A histidine sits on a β-strand of the target, a DUF4783 domain-containing protein from Bacteroidota, offering a ring that can both hydrogen-bond and pack against a partner. Around it lie a tyrosine, several aliphatic side chains, a run of serines and a group of charged residues. A 122-residue nanobody was modelled against this surface and altered in rounds, each replacement being made in the best design so far, called the parent. All structures and binding effects described here were computed, and none was measured.

Target sequence: MKQYLTKLICLFFFLGFSITQSYAQQSTLFSNVRSALKAGSSKELAKYFHETVELNINGESDNYSNAHAEIYLKDFFKKYEPVDFEYAHQGSSSEGLQYAIGNYSYSGGNFRVLIRTKKFSGTDKIYIIDFLKE

Starting nanobody: EVQLVESGGGLVQPGGSLRLSCAASGFTFSSYLMAWYRQAPGKGRELVAGIDNGGKTFYADSVKGRFTISRDNAKNTLYLQMNSLRPEDTAVYYCAALDISRTDPFGPDWYWGQGTLVTVSS

A model of the two together, with the target as the first chain:
Amino acid sequence: MKQYLTKLICLFFFLGFSITQSYAQQSTLFSNVRSALKAGSSKELAKYFHETVELNINGESDNYSNAHAEIYLKDFFKKYEPVDFEYAHQGSSSEGLQYAIGNYSYSGGNFRVLIRTKKFSGTDKIYIIDFLKE
Amino acid sequence: EVQLVESGGGLVQPGGSLRLSCAASGFTFSSYLMAWYRQAPGKGRELVAGIDNGGKTFYADSVKGRFTISRDNAKNTLYLQMNSLRPEDTAVYYCAALDISRTDPFGPDWYWGQGTLVTVSS
């Protein structure tokens, strides 16, 4: 009985460890993006942009170089300084694209944020980010 | 052409239930992220619930435990089961569709229905 209980505890501990590690790996990009959004740091956020990124702000979308996107978002974060950012959902598409949906709050309201990423040369990068005012 | 047609709205007493439907056409329904949004008088549109192409669901905190989103990919239909309705749930409810895997610039991100009115009142 003690031997079987010990084996059950070890198996449960390994399963819990595996789940935690897989979750942490899957969310590493989105965890860093959460921190950048909470801080209102376009410089930190732009680290995760592809060379070209689509910005959609309140239905106005265009493609920017990484550097121009950083400048544009600096002004956005100054105008809409974040109070908080939290994810509501994370998932993947049938083509293996990764995405996250979150709520960006500021003193005057909130934005629904959609972040879309895919691998570019083995590294996950944001290629579309949407800010939809609610 | 993309079409989203909502139905099932109406007047209901507090504590009551309604089921909304959204008939979809003009796109590959099973590959889209589907959502319900709502707009109360004098407010912006807000997310109520979403369901991705894999069937994973998410909800606004204000409706969690009371509302259930579902989809029937064979019928190209999105549903919202609304239980334990409250006066603050009064709004126009919109069906929304997103091609989450879109890579084409300048394509629309979200498609919207015309809305269906839900009124929760004594």
């Amino acid at each position: 009985m003690k031997q079987y209980l010990t084996k059950l505890i070890c198996l449960f501990f390994f399963l819990g460890f595996s789940i935690t590690q897989s979750y942490a790996q899957q969310s590493t990009l989105f965890s860093n993006v959460r921190s950048a959004l909470k801080a209102g740091s376009s410089k930190e956020l732009a680290k995760y942009f592809h060379e070209t990124v689509e910005l959609n702000i309140n239905g106005e979308s265009d493609n920017y170089s990484n550097a121009h996107a950083e400048i544009y978002l600096k002004d956005f974060f100054k105008k809409y300084e974040p109070v908080d950012f939290e994810y509501a959902h994370q998932g993947s598409s049938s083509e293996g694209l990764q995405y996250a949906i979150g709520n960006y709050s500021y003193s005057g309201g909130n934005f629904r944020v959609l972040i879309r990423t895919k691998k570019f040369s083995g590294t996950d990068k944001i290629y579309i980010i949407d800010f939809l005012k609610e | 052409e993309v079409q989203l047609v909502e139905s099932g709205g109406g007047l209901v007493q507090p504590g009551g239930s309604l089921r909304l439907s959204c008939a979809a056409s003009g796109f590959t329904f099973s590959s889209y992220l589907m959502a319900w949004y709502r707009q109360a008088p004098g407010k912006g549109r807000e997310l109520v619930a979403g369901i991705d192409n894999g069937g994973k669901t998410f909800y606004a905190d204000s409706v969690k435990g009371r509302f259930t989103i579902s989809r029937d990919n064979a019928k190209n239909t999105l549903y919202l089961q609304m239980n334990s309705l409250r006066p603050e749930d009064t709004a126009v409810y919109y069906c929304a569709a997103l091609d989450i895997s879109r890579t084409d610039p300048f394509g629309p991100d979200w498609y919207w229905g015309q809305g269906t009115l839900v009124t929760v009142s004594s």

Numbering runs sequentially along each chain, without an antibody scheme. In the starting model, the nanobody's CDR2 gathered around that histidine, target H89: D52 hydrogen-bonded to it, while K56 and F58 rested against it. CDR3 covered target Y99, L114 and R116, and its R102 and D109 formed salt bridges with target E54 and R116, respectively.

The first round tried I100W in CDR3; binding to the target dropped sharply, per the model. The parent's isoleucine had lain against target Y99, L114 and R116, whereas the variant could not be placed with confidence. Tryptophan is also hydrophobic, but its rigid double ring was probably too large for the space among those side chains.

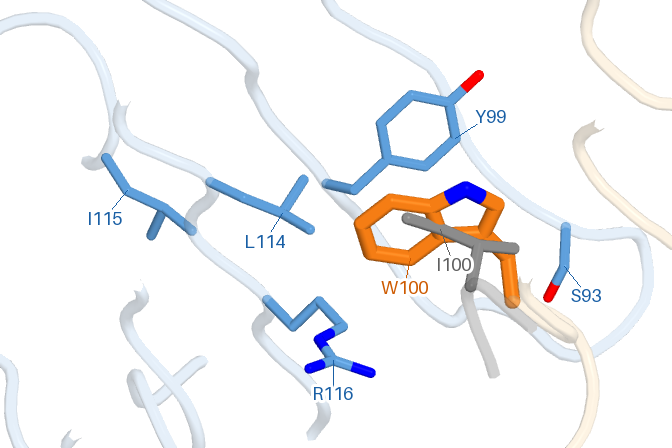
I100W with target S93, Y99, L114 and R116, showing the old side chain in gray, the new one in orange and target residues in blue. Throughout, dashed lines are the polar contacts of just the one model drawn; only those that persist from model to model count as bonds in the text.

Binding was next evaluated for D52M in CDR2, which hurt it badly in the prediction. The aspartate had hydrogen-bonded to both target H89 and Y99, and no reliable complex emerged with methionine. A long, mostly nonpolar side chain is a poor substitute for a compact hydrogen-bond acceptor, which may explain the loss.

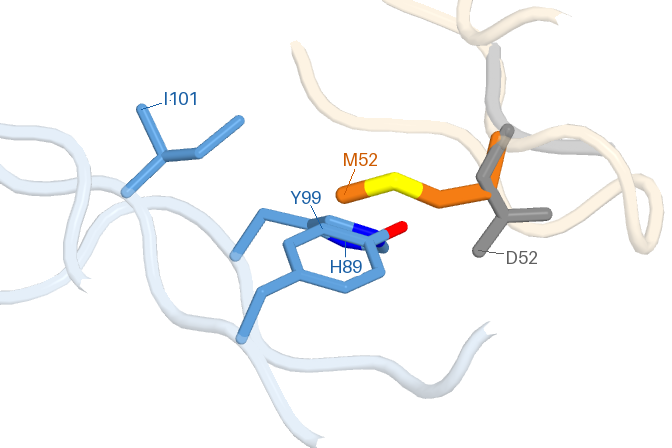
D52M laid onto the parent's pose, with target H89, Y99 and I101.

Should F58T be made in CDR2, the model forecast, recognition of the target would deteriorate severely. The phenylalanine ring had spanned target H89 and I101; with threonine, the nanobody's position became uncertain. Such a short side chain presumably could not cover both residues.

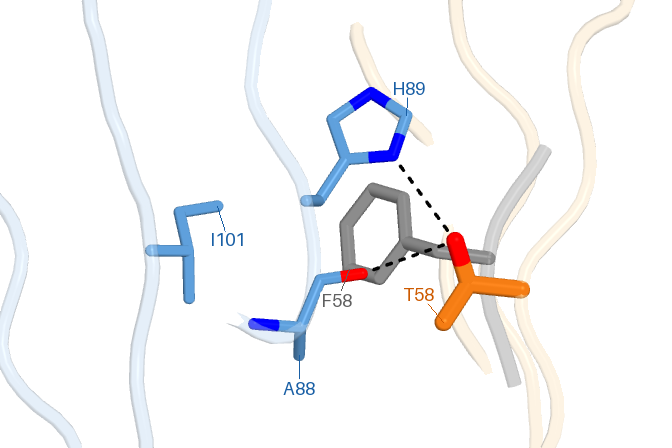
F58T beside target A88, H89 and I101.

The F58D variant was predicted to bind the target far worse than the parent. It too gave no trustworthy arrangement to inspect. Aspartate removed the ring that had leaned on target H89 and I101 and would have put a charge beside the isoleucine, where shedding water is likely to be costly.

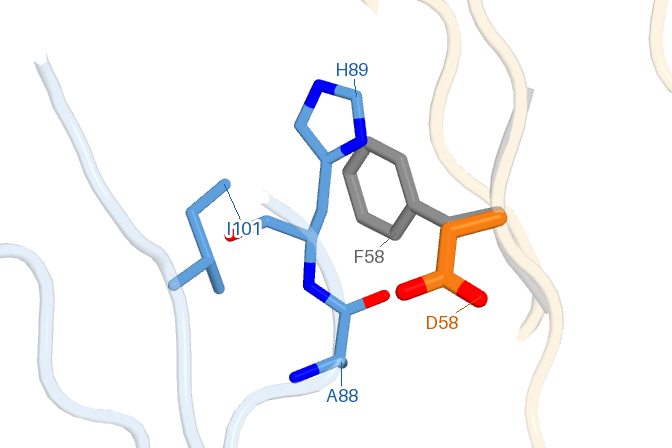
F58D superimposed on the parent's pose, near target A88, H89 and I101.

When it came to D52G, modelled binding got worse. Glycine only grazed target H89 and Y99, so both hydrogen bonds disappeared. Nanobody L33 picked up a contact with target I101, but nanobody I100 came away from target L114 and R116. Because glycine adds no bulk, this round suggested that the aspartate was contributing useful interactions of its own.

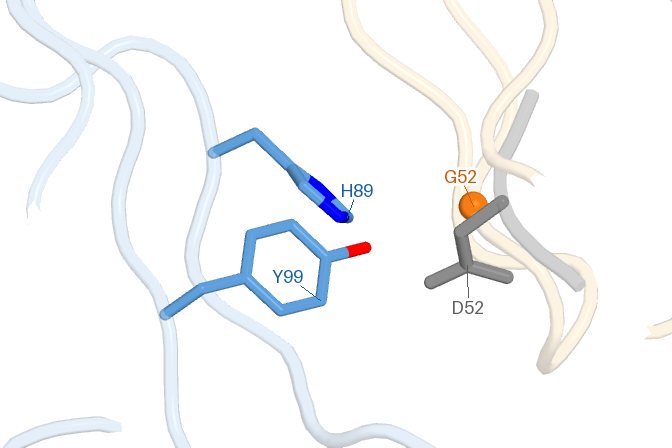
D52G with target H89 and Y99.

The sixth round tried F58L; predicted binding fell steeply. Leucine still touched target H89 and I101 and also reached A88. Elsewhere, the backbone of nanobody R102 gained a hydrogen bond to target Y127, while nanobody L98 lost contact with target L114. These changes did not account for so large a fall, although a flat aromatic face may suit the histidine better than a branched aliphatic group does.

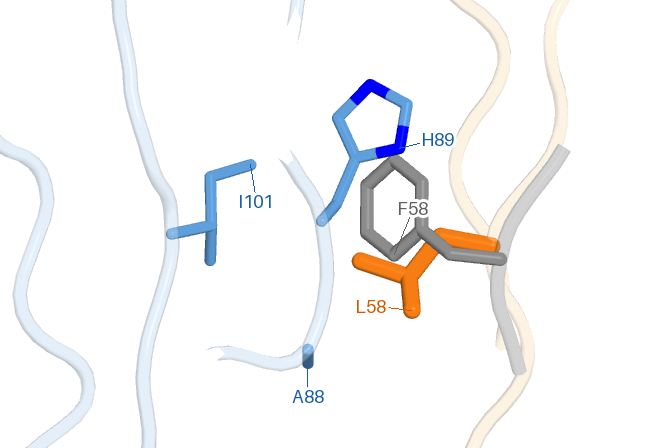
F58L alongside target A88, H89 and I101.

Binding was computed for F58R, which hurt it greatly. The parent's packing against target H89 and I101 gave way to a complex too uncertain to interpret. Arginine has a planar tip, but that tip is charged and sits on a long, flexible arm, probably making it a poor mimic of phenylalanine here.

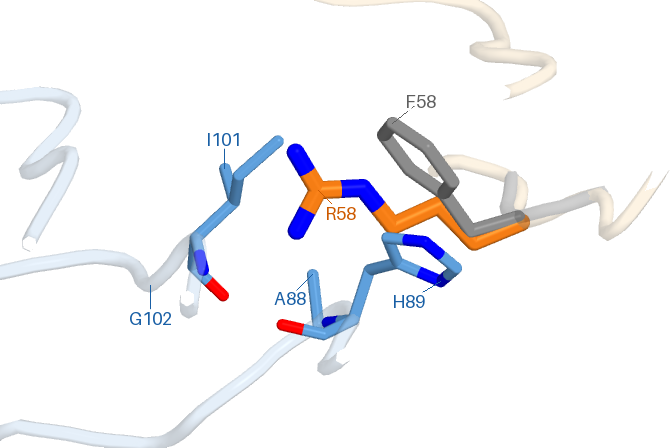
F58R laid onto the parent's pose, with target A88, H89, I101 and G102.

With F58Y in place, recognition of the target was expected to deteriorate. Tyrosine preserved the contacts with target H89 and I101, though nanobody L98 again parted from target L114. The penalty was smaller than for the nonaromatic replacements, consistent with a preference for a ring. The added hydroxyl found no hydrogen-bond partner on the target, but the contacts did not establish why it was unfavorable.

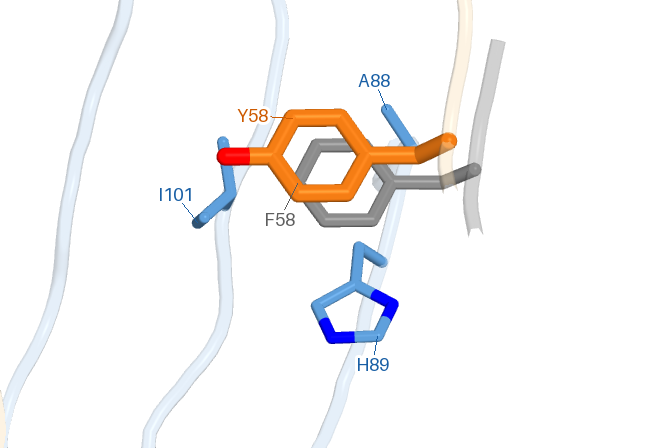
F58Y next to target A88, H89 and I101.

The D52L variant bound the target much worse in the model. Leucine exchanged the hydrogen bonds to target H89 and Y99 for packing against H89 and I101, and the nanobody shifted. Its F58 now met target R112, and its framework residue L47 traded a hydrogen bond to target E134 for packing there and a backbone bond with K133. Nanobody L33 left target Y99, and nanobody K56 lost its bond to the backbone of target Q90. Leucine resembles aspartate in shape, so the missing polar group was a likely cause, and the new contacts evidently did not compensate.

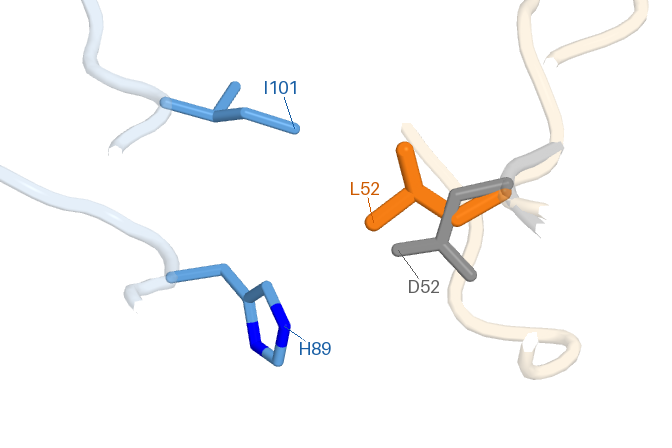
D52L with target H89 and I101, the parent laid onto the variant's pose.

As for D52T, predicted binding got far worse, and no dependable placement was found. Threonine can hydrogen-bond, but its neutral hydroxyl has a shorter reach than the carboxylate that had bridged target H89 and Y99. Polarity alone was apparently not enough, and the starting design remained the parent.

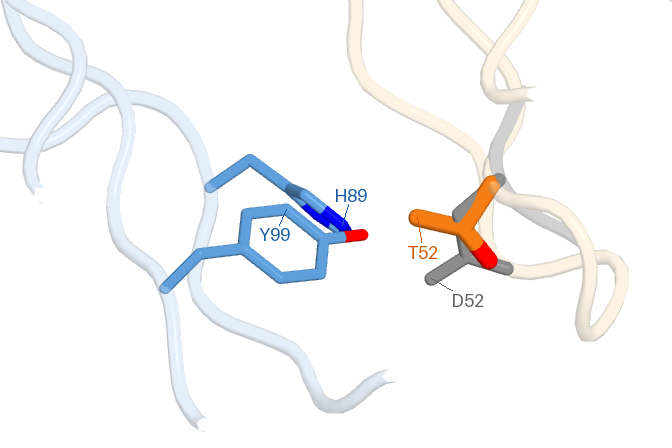
D52T superimposed on the parent's pose, with target H89 and Y99.

The next round tried T103P in CDR3; binding held about steady, per the model. Neither threonine nor proline made a lasting contact with the target. Nanobody L47 lost its backbone hydrogen bond to target E134, and nanobody I100 its packing against target L114 and R116, at no evident cost. A vanished contact therefore need not signal a poorer design. The replacement was not carried forward.

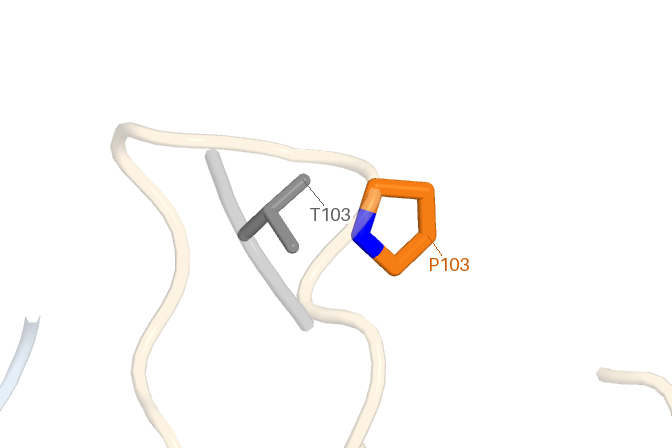
T103P with the parent laid onto the variant's pose and no target residue near enough to draw.

Binding was evaluated for N53H in CDR2, which helped it, according to the prediction. Asparagine had merely brushed target S92, S93 and S94. Histidine hydrogen-bonded to the backbone of S92 and settled against the other two serines. Nanobody I100 also gained contact with target S93, while nanobody L98 lost its contact with target L114. Small serine side chains leave the main chain accessible, and a polar ring plausibly took advantage of that by supplying both a bond and a packing surface. This variant became the parent.

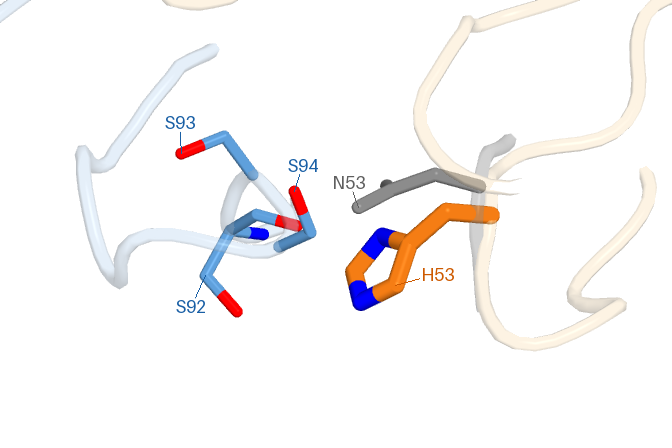
N53H beside target S92, S93 and S94.

Were F58T made in this new parent, recognition of the target would deteriorate drastically, the model indicated. As before, removing the ring from target H89 and I101 left no convincing complex. The added contacts at the serines apparently could not stand in for the phenylalanine, which was kept.

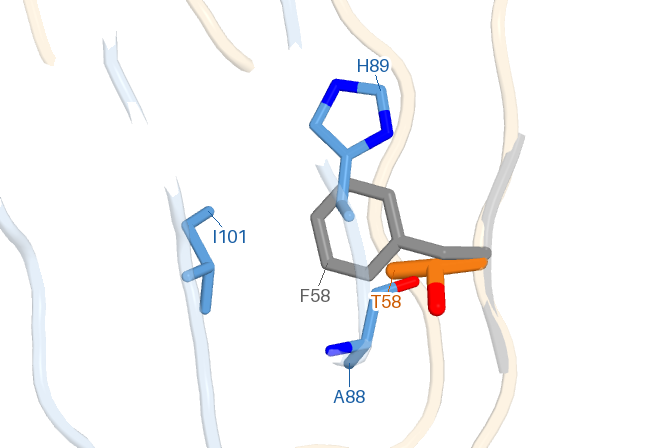
F58T laid onto the pose of the N53H parent, with target A88, H89 and I101.

The I100T variant was predicted to bind the target better than the parent. Isoleucine had touched target S93, Y99, L114 and R116; threonine kept only S93 and Y99. Meanwhile, nanobody L33, L98 and S101 gained packing against target I101, L114 and E95, respectively, and nanobody D109 was no longer close to the like charge of target E54. Nanobody L47 lost its bond to target E134, and nanobody F58 its contact with target I101. A smaller, more polar residue may have suited the serine and tyrosine while letting its neighbors settle, a reading that also fits the result with bulky tryptophan. I100T joined N53H in the parent.

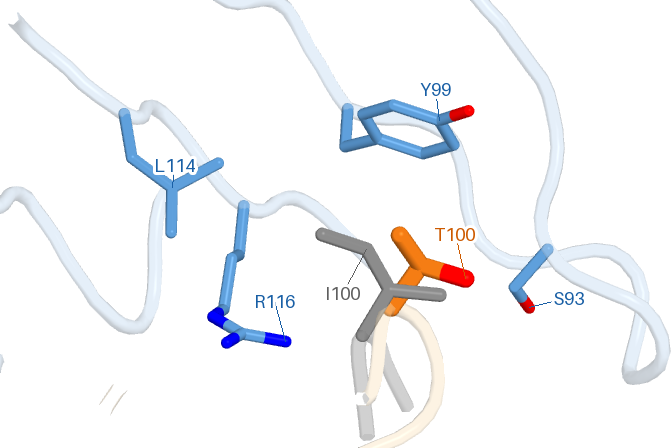
I100T among target S93, Y99, L114 and R116.

When it came to F106G in CDR3, computed binding got better. Phenylalanine had made no persistent contact with the target, whereas glycine formed a hydrogen bond through its backbone to target E54. Glycine permits main-chain angles that other residues disfavor, so it may have let the loop turn toward the glutamate. The gain came even though nanobody D109 was again near that same negative charge, and the replacement was retained.

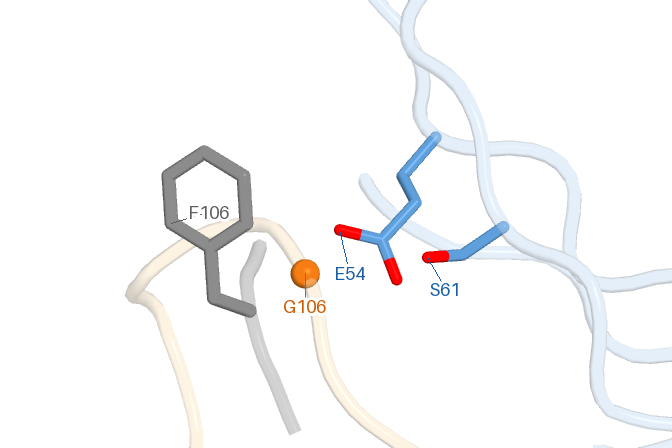
F106G with target E54 and S61.

The best design overall was N53H/I100T/F106G, which was predicted to bind far better than the starting nanobody and had a confidently modelled interface.

Final nanobody: EVQLVESGGGLVQPGGSLRLSCAASGFTFSSYLMAWYRQAPGKGRELVAGIDHGGKTFYADSVKGRFTISRDNAKNTLYLQMNSLRPEDTAVYYCAALDTSRTDPGGPDWYWGQGTLVTVSS

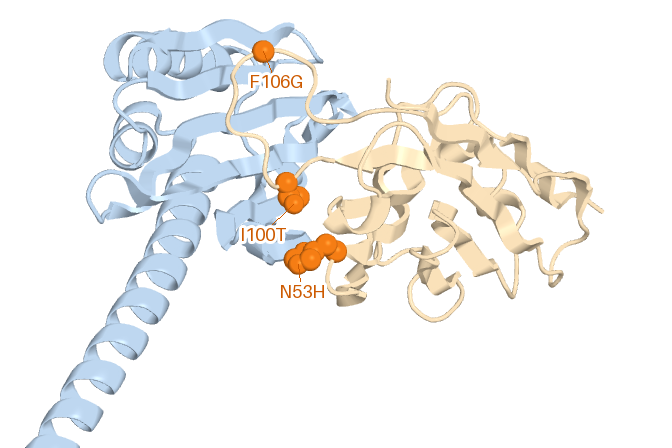
The whole final complex, with the target in pale blue, the nanobody in pale orange and the N53H/I100T/F106G replacements as orange spheres.

For this target, the predictions favored a binder that meets H89 with two different chemistries: an aspartate at position 52 to hydrogen-bond and a phenylalanine at 58 to pack. Every replacement tried at either position lowered predicted binding, even the conservative F58Y. Around that pair, they favored histidine at 53 against the target's serines, a small polar threonine at 100 against target S93 and Y99, and glycine at 106, whose backbone could reach target E54. In the final model, nanobody L33, L98, W110 and W112 together covered target Y99, I101, L114 and L132, while nanobody R102 and D109 kept their salt bridges to target E54 and R116, although none of these supporting positions was varied. The changes to avoid, by these predictions, were removing the carboxylate at 52, losing or hydroxylating the ring at 58, and putting a side chain as bulky as tryptophan at 100.